# Side-chain swaps in a minibinder against ClpS

The target was the ATP-dependent Clp protease adapter protein ClpS from Actinomycetes.

Target sequence: MTTPVATEQTQVEPAGAEVGAEDSPWQTVVWNDPVNLMSYVTYVFQKLFGYSRDHATKLMLDVHHKGRATVSSGSREKVEADVTRLHAAGLWATMEKA

Starting binder: DNNDLPSEKEFMEFIKNYYESSGNLEQAIAMLLVLVIDEEDDEEAEEILEEAFELLGFSEEQRERKRRHRRRTRRRLRRLR

Backbone model:
Amino acid sequence: MTTPVATEQTQVEPAGAEVGAEDSPWQTVVWNDPVNLMSYVTYVFQKLFGYSRDHATKLMLDVHHKGRATVSSGSREKVEADVTRLHAAGLWATMEKA
Amino acid sequence: DNNDLPSEKEFMEFIKNYYESSGNLEQAIAMLLVLVIDEEDDEEAEEILEEAFELLGFSEEQRERKRRHRRRTRRRLRRLR
């Protein structure tokens, strides 16, 4: 499949690409959403990611006060799954390359 | 159960109170999905959903919509491996 324009490049193989050729880890970002209660957002972060209440609360406060927070990171597939679960929970989430 | 995460029962009660006060069905459905989205045992997830449906008084149309939503989400998560 060579249809797309070849704009993206390609220095993509760092040496030592074991599990973490993590040259470009993906990040899960949650954006502030006035519809969702702060206690619910905190609960979602604890439930989905296993964070302590204190850690989840800090992330929720970053979302509320700074407009966004990175709530997880990892491979593309992991982060895509995290975004999928956050969307199912009714939160505004995106993924981006670090 | 003895960590700082509210129990399933506590969260179901939160959802019930939220739905009764707000009438926001779409958000209540999303909250309900949080209870079961990571449950790998589909039978256990169905039992949790049925208990929540009964507590919240969902109609059969609302219940089927939620089951479909969970199935779609689980399918996507499984494909992400």

All structures and outcomes were computed rather than measured, so every effect on binding is a prediction.

## Round 1: Gln27Lys, Leu33Met, Arg76Lys

In the starting binder, Gln27 hydrogen-bonded to target Asn36, Leu33 rested on target Ala88, and Arg76 packed against and hydrogen-bonded to target Thr84. Predicted affinity rose with the three swaps, and this design became the baseline.

The replacements kept those contacts, and Lys27 added a hydrogen bond to the backbone of target Gly90. That bond may have outweighed packing lost at binder Ala30 and Asp38, although no swap was tested alone.

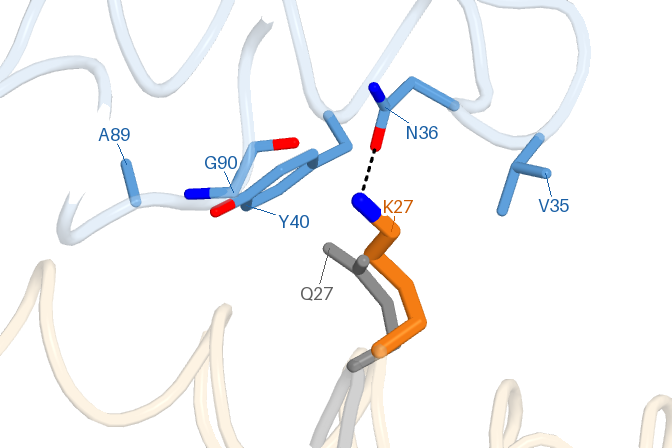
Gln27Lys, with the old side chain gray, the new one orange, and target residues including Asn36 and Gly90 blue. Only one of the repeated predictions is pictured each time, with dashes for its possible hydrogen bonds; the text follows the consensus of the predictions, so the two can differ.

## Round 2: Phe11Val, Met33Arg

Phe11, in the binder's first helix, lay against target Tyr40 and Tyr43, while Met33, in the second, covered target Ala88. The variant scored far below the baseline.

Val11 reached only Tyr43, Arg33 merely grazed Ala88, and binder Lys27 and Lys76 each lost a hydrogen bond. Valine was probably too short to span both tyrosines, and charged arginine a poor partner for alanine's methyl group.

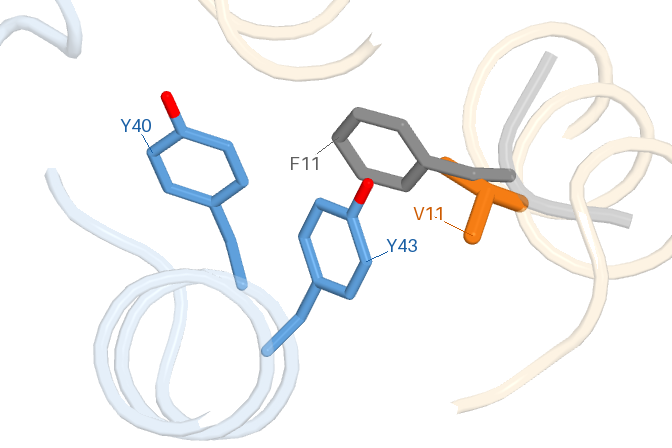
Phe11Val beside target Tyr40 and Tyr43.

## Round 3: Asp4Gln, Leu77Ser

Asp4, in the binder's opening loop, leaned on target Arg53, and Leu77, in its fourth helix, sat against target Ala81, Thr84 and Arg85. The calculation strongly disfavored the pair.

Gln4 only brushed target Gln46, Ser77 made no lasting contact, and binder Met33 and Lys76 lost their partners. Removing leucine's nonpolar bulk plausibly loosened this side of the interface.

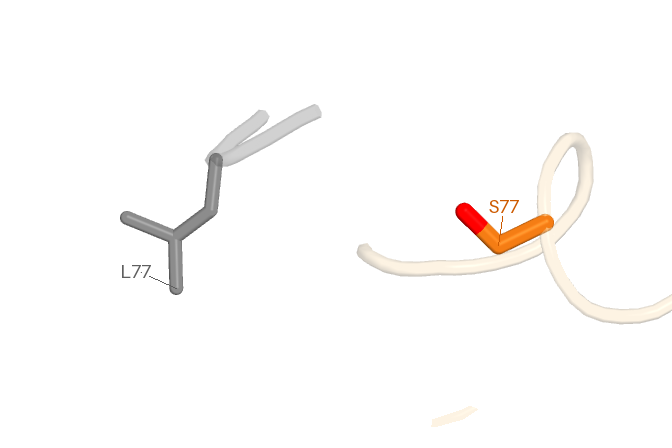
Leu77Ser, with the old binder laid onto the new pose.

## Round 4: Leu5Met, Met31Val

Binder Leu5 nestled among target Tyr43, Gln46 and Lys47, and binder Met31 touched target Tyr40. With both swapped, predicted affinity fell sharply.

Val31 still met Tyr40, but Met5 held only Tyr43, and binder Phe14 slipped off Tyr40. A new salt bridge from binder Glu8 to Lys47 apparently could not repay the lost packing.

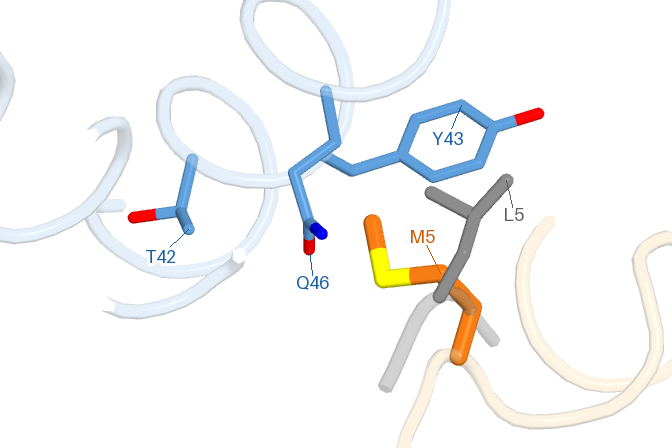
Leu5Met near target Thr42, Tyr43 and Gln46, with the old binder laid onto the new pose.

## Round 5: Ile37Val, Thr73Val

Ile37, in a binder loop, rested on target Ala88, while Thr73, in the fourth helix, skimmed target Thr84 and Ala88. This pair came out ahead in the prediction and was carried forward.

Val73 now covered Ala88, while Val37 and binder Asp38 lay against target Arg85. Exchanging threonine's hydroxyl for a methyl may have suited the alanine, and the shorter loop residue may have fitted more easily.

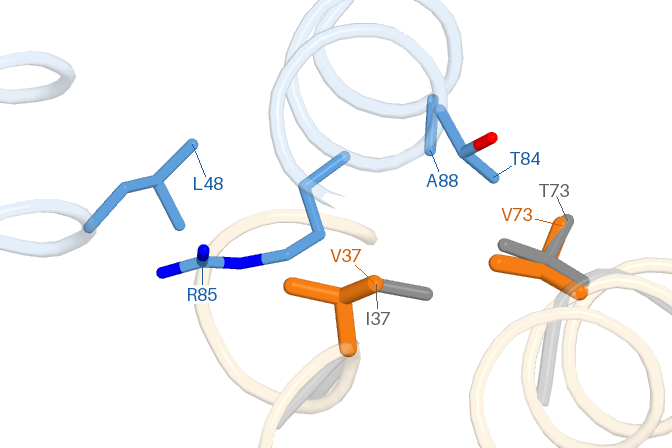
Ile37Val and Thr73Val with target Leu48, Thr84, Arg85 and Ala88.

## Round 6: Leu5Tyr, Lys76Tyr

Binder Leu5 contacted target Tyr43, Gln46 and Lys47, and binder Lys76 hydrogen-bonded to target Thr84. The double tyrosine variant underperformed in silico.

Tyr5 lost Tyr43. Tyr76 packed against Thr84 and target Glu80, moving its hydrogen bond to the latter. The rigid rings may have fitted less well than the chains they replaced.

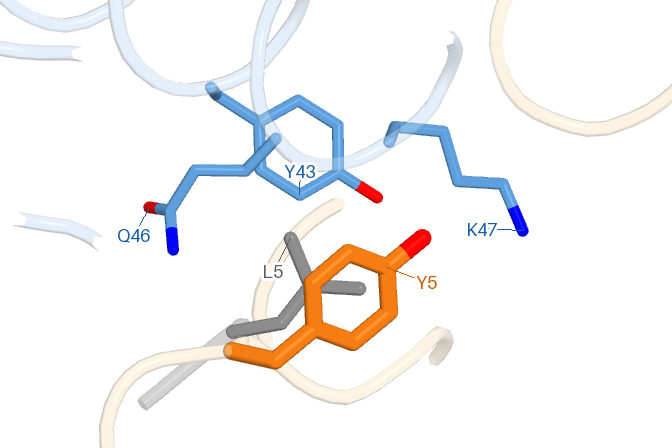
Leu5Tyr with target Tyr43, Gln46 and Lys47.

## Round 7: Phe11Ala, Phe14Leu

In the binder's first helix, Phe11 spanned target Tyr40 and Tyr43, and Phe14 touched target Leu37. The design came out far behind in the prediction.

It could not be placed reliably on the target, leaving its contacts unknown. Losing both rings probably removed too much hydrophobic surface.

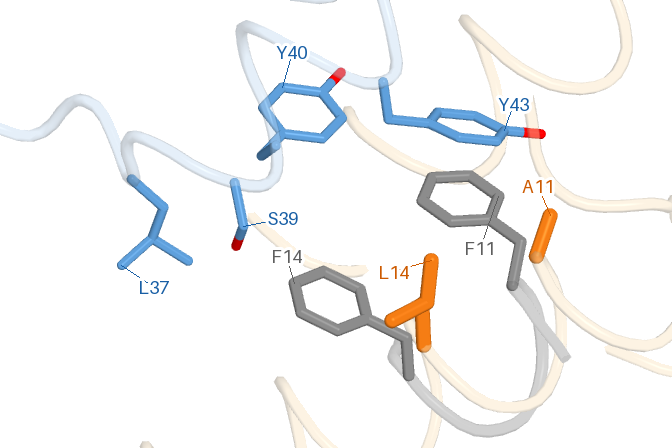
Phe11Ala and Phe14Leu, laid onto the earlier pose, near target Leu37, Tyr40 and Tyr43.

## Round 8: Leu35Met, Leu80Phe

Binder Leu35 scarcely reached target Tyr43, whereas binder Leu80 lay on target Glu80 and Ala81. Predicted affinity fell after these swaps.

Met35 grazed target Lys47, Phe80 extended its packing to target Glu77, and binder Ala30 regained target Ala89. These added contacts did not explain the decline.

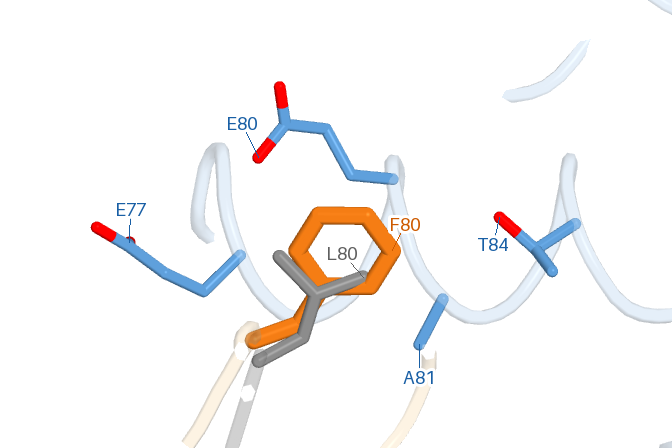
Leu80Phe with target Glu77, Glu80, Ala81 and Thr84.

## Round 9: Asn3Pro, Val37Leu

The backbone of binder Asn3 hydrogen-bonded to target Gln46, and binder Val37 leaned on target Arg85. The result scored below the baseline.

Pro3 had no stable contact, while Leu37 reached both Arg85 and target Ala88. Proline restricts the backbone and lacks an amide hydrogen, so the missing bond was one plausible cause.

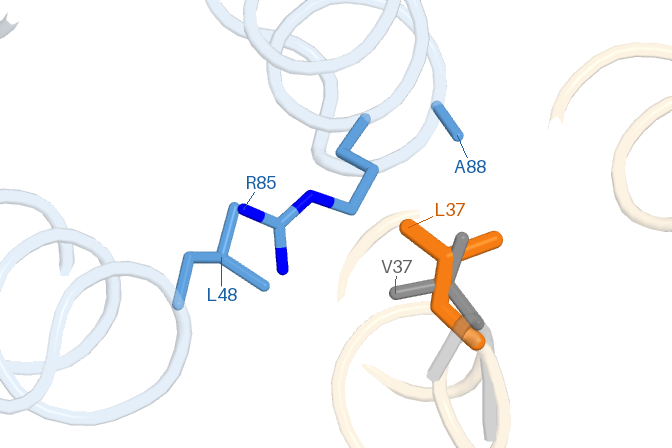
Val37Leu with target Leu48, Arg85 and Ala88.

## Round 10: Leu77Tyr, Leu80Phe

Together, these binder leucines covered Glu80, Ala81, Thr84 and Arg85 along a target helix. Their aromatic replacements were heavily disfavored by the calculation.

Neither ring held a steady contact, and binder Met33, Asp38 and Val73 also lost packing. Since Phe80 had made contact in round 8, Tyr77 or the combined bulk probably pushed the surfaces apart.

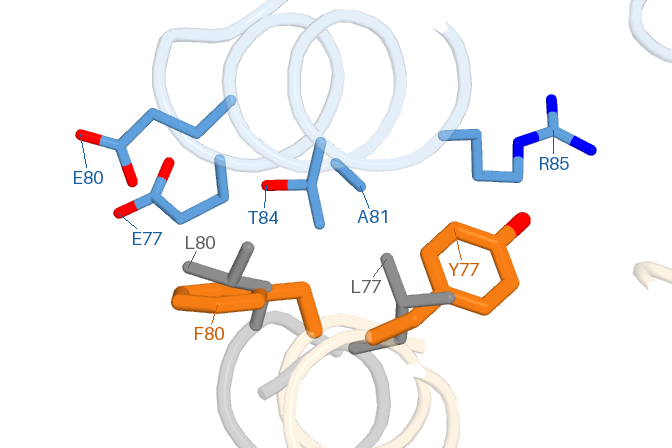
Leu77Tyr and Leu80Phe with target Glu80, Ala81, Thr84 and Arg85.

## Round 11: Phe58Trp

Phe58 lay in a binder loop, without persistent target contact. The single swap outperformed the baseline in silico and was kept.

Trp58 had no steady target contact either, but binder Ala30 gained packing against target Ala89, as did binder His69 against target Ala88. The larger ring may have acted indirectly by adjusting the binder's helices.

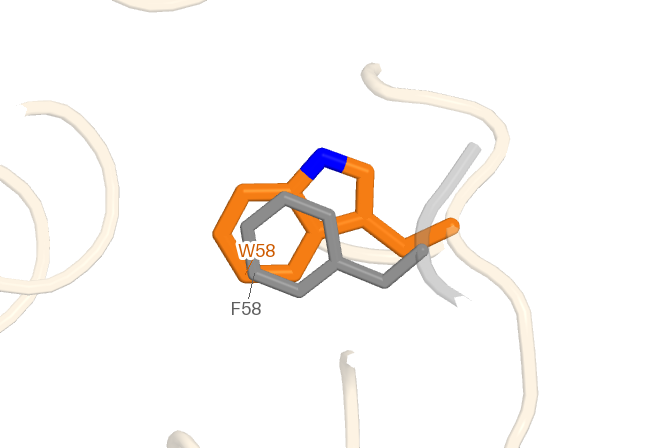
Phe58Trp in the binder.

## Round 12: Phe11Leu, Val34Lys

Val34, in the binder's second helix, was surrounded by target Tyr40, Tyr43, Lys47 and Ala89, sharing the tyrosines with binder Phe11. Predicted affinity fell steeply.

No dependable binding arrangement emerged. A long, charged lysine was probably ill suited to valine's largely nonpolar site, and losing the neighboring ring may have added to the cost.

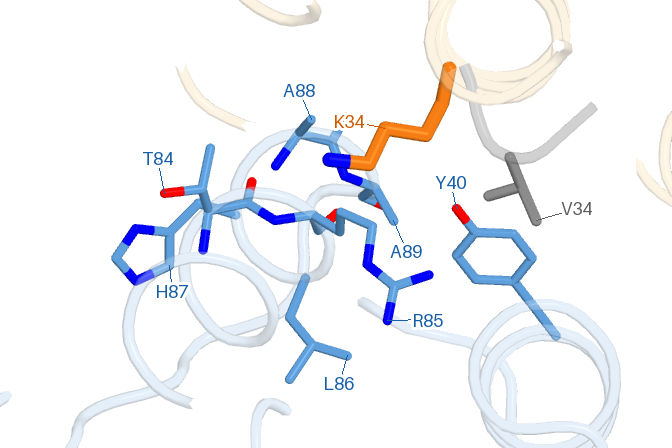
Val34Lys, laid onto the earlier pose, near target Tyr40, Arg85, Ala88 and Ala89.

## Round 13: Phe11Trp, Phe14Tyr, Ala30Leu

The two binder phenylalanines covered target Leu37, Tyr40 and Tyr43, and binder Ala30 met target Ala89. Enlarging all three left the design far behind in the prediction.

Trp11 kept both tyrosines, but Tyr14 traded its packing for a hydrogen bond to target Ser39. Leu30 made only glancing contacts, and binder Lys27 lost its bond to target Gly90, suggesting crowding.

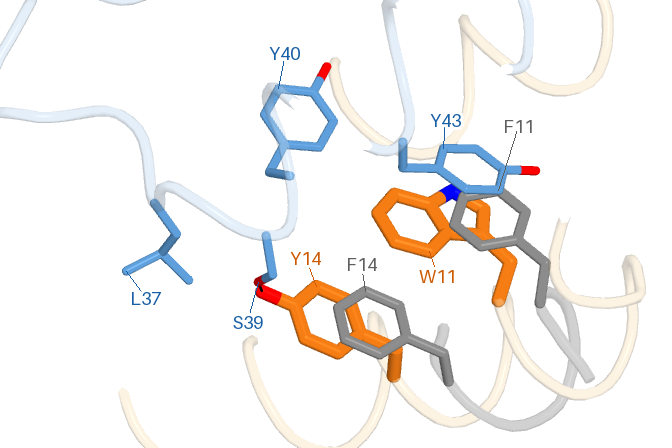
Phe11Trp and Phe14Tyr with target Leu37, Ser39, Tyr40 and Tyr43.

## Round 14: Phe11Lys, Leu35Ile

Binder Phe11 bridged target Tyr40 and Tyr43, while binder Leu35 lightly touched target Tyr43 and Lys47. This variant underperformed by a wide margin in silico.

Its position on the target was too uncertain to assign contacts. Putting a charge in place of the ring seemed a likelier cause than the conservative swap at the interface's edge.

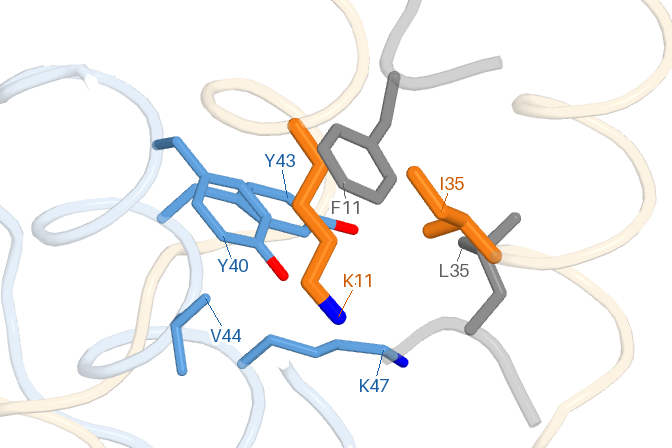
Phe11Lys and Leu35Ile, laid onto the earlier pose, near target Tyr40, Tyr43 and Lys47.

## Round 15: Ser22Thr, Lys66Met

Neither Ser22, in the binder's first helix, nor Lys66, in its fourth, steadily touched the target. The calculation favored the swaps, and both entered the baseline.

The replacements also stayed off the interface, and binder His69 lost target Ala88. The contacts offered no explanation for the gain.

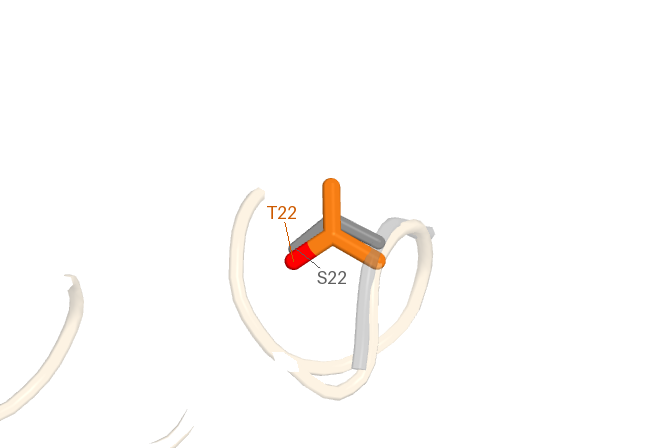
Ser22Thr in the binder.

## Round 16: Leu5Asp, Phe11Ile

Binder Leu5 lay against target Tyr43, Gln46 and Lys47, and binder Phe11 against target Tyr40 and Tyr43. The pair scored below the baseline.

Asp5 replaced its packing with a hydrogen bond to Gln46, and Ile11 retained only Tyr43. The polar bond seemingly fell short of the nonpolar contact given up.

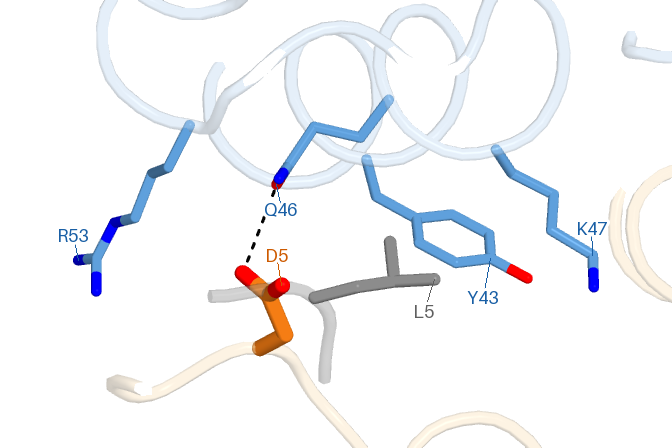
Leu5Asp with target Tyr43, Gln46, Lys47 and Arg53.

## Round 17: Leu5Phe, Phe11Ser, Leu80Phe

Binder Leu5 and Phe11 shared the patch around target Tyr43, while binder Leu80 touched target Glu80 and Ala81. A large fall in predicted affinity followed the swaps.

Phe80 kept leucine's partners, but Phe5 lay on target Gln46 and Gly50, and Ser11 met only Tyr43. Binder Phe14, Met33 and Val34 also lost packing, suggesting that the disturbance spread through the hydrophobic center.

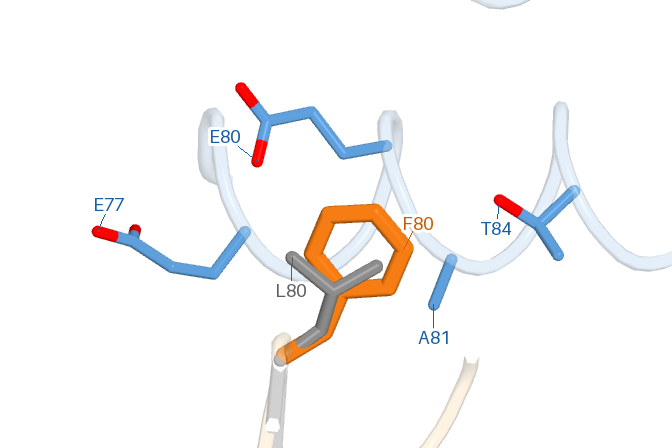
Leu80Phe beside target Glu77, Glu80, Ala81 and Thr84.

## Round 18: Phe11Trp, Leu35Lys, Leu77Met

Binder Phe11 covered target Tyr40 and Tyr43, with binder Leu35 at the fringe, and binder Leu77 contacted target Ala81, Thr84 and Arg85. The combination was disfavored by the calculation.

Trp11 held both tyrosines, but binder Phe14 and Val34 lost Tyr40, perhaps displaced by the larger ring. Met77 lost Ala81, and Lys35 found no steady partner. A salt bridge formed between binder Glu8 and target Lys47, apparently without compensating.

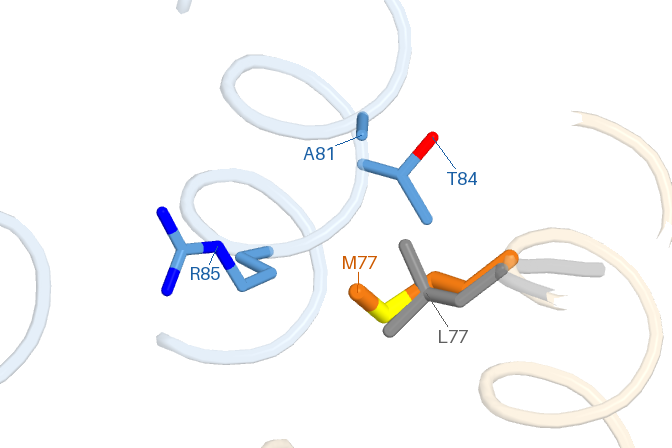
Leu77Met with target Ala81, Thr84 and Arg85.

## Round 19: Asp4Trp, Phe11Leu

Binder Asp4 rested against target Arg53, and binder Phe11 against target Tyr40 and Tyr43. The variant came out behind in the prediction.

Trp4 made only faint contacts, Leu11 lost Tyr40, and binder Val37 and Asp38 stopped packing against target Arg85. Those losses probably outweighed a new backbone hydrogen bond between binder Asn2 and Arg53. The decline was milder than in round 12, which shared Phe11Leu, pointing to Val34Lys as a major cost there.

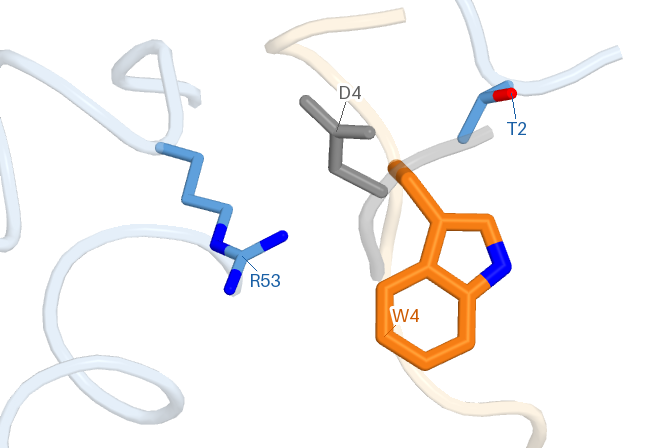
Asp4Trp near target Thr2 and Arg53, with the old binder laid onto the new pose.

## The final design and what ClpS favored

The best design was the baseline from round 15, which scored far above the start and had a confidently predicted interface. It carried Ser22Thr, Gln27Lys, Leu33Met, Ile37Val, Phe58Trp, Lys66Met, Thr73Val and Arg76Lys.

Final binder: DNNDLPSEKEFMEFIKNYYESTGNLEKAIAMLMVLVVDEEDDEEAEEILEEAFELLGWSEEQRERMRRHRRRVRRKLRRLR

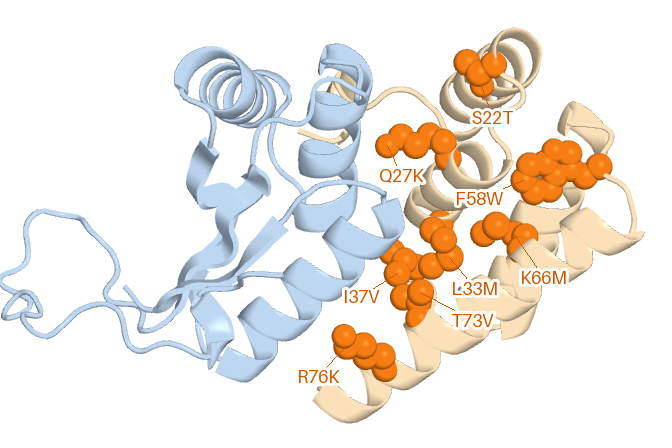
The final complex, with the target pale blue, the binder pale orange, and side chains that differ from the start as orange spheres.

Because most swaps came in groups, preferences at single positions remained inferences. Around target Leu37, Tyr40 and Tyr43, the predictions favored a closely fitted hydrophobic binder surface: leucine at 5, phenylalanines at 11 and 14, methionine at 31 and valine at 34. Along the target helix from Glu80 to Ala89, they favored nonaromatic, nonpolar binder residues: alanine at 30, methionine at 33, valines at 37 and 73, and leucines at 77 and 80.

The favored design also paired binder Lys27 with target Asn36 and Gly90, binder Asp38 with target Arg85, and binder Lys76 with target Thr84, while binder Trp58 helped from outside the interface. The predictions argued against shrinking or enlarging binder Phe11, placing charge at 5, 11 or 34, adding bulk at 30, 77 or 80, putting a small polar residue at 77, and trading hydrophobic packing for an isolated polar bond.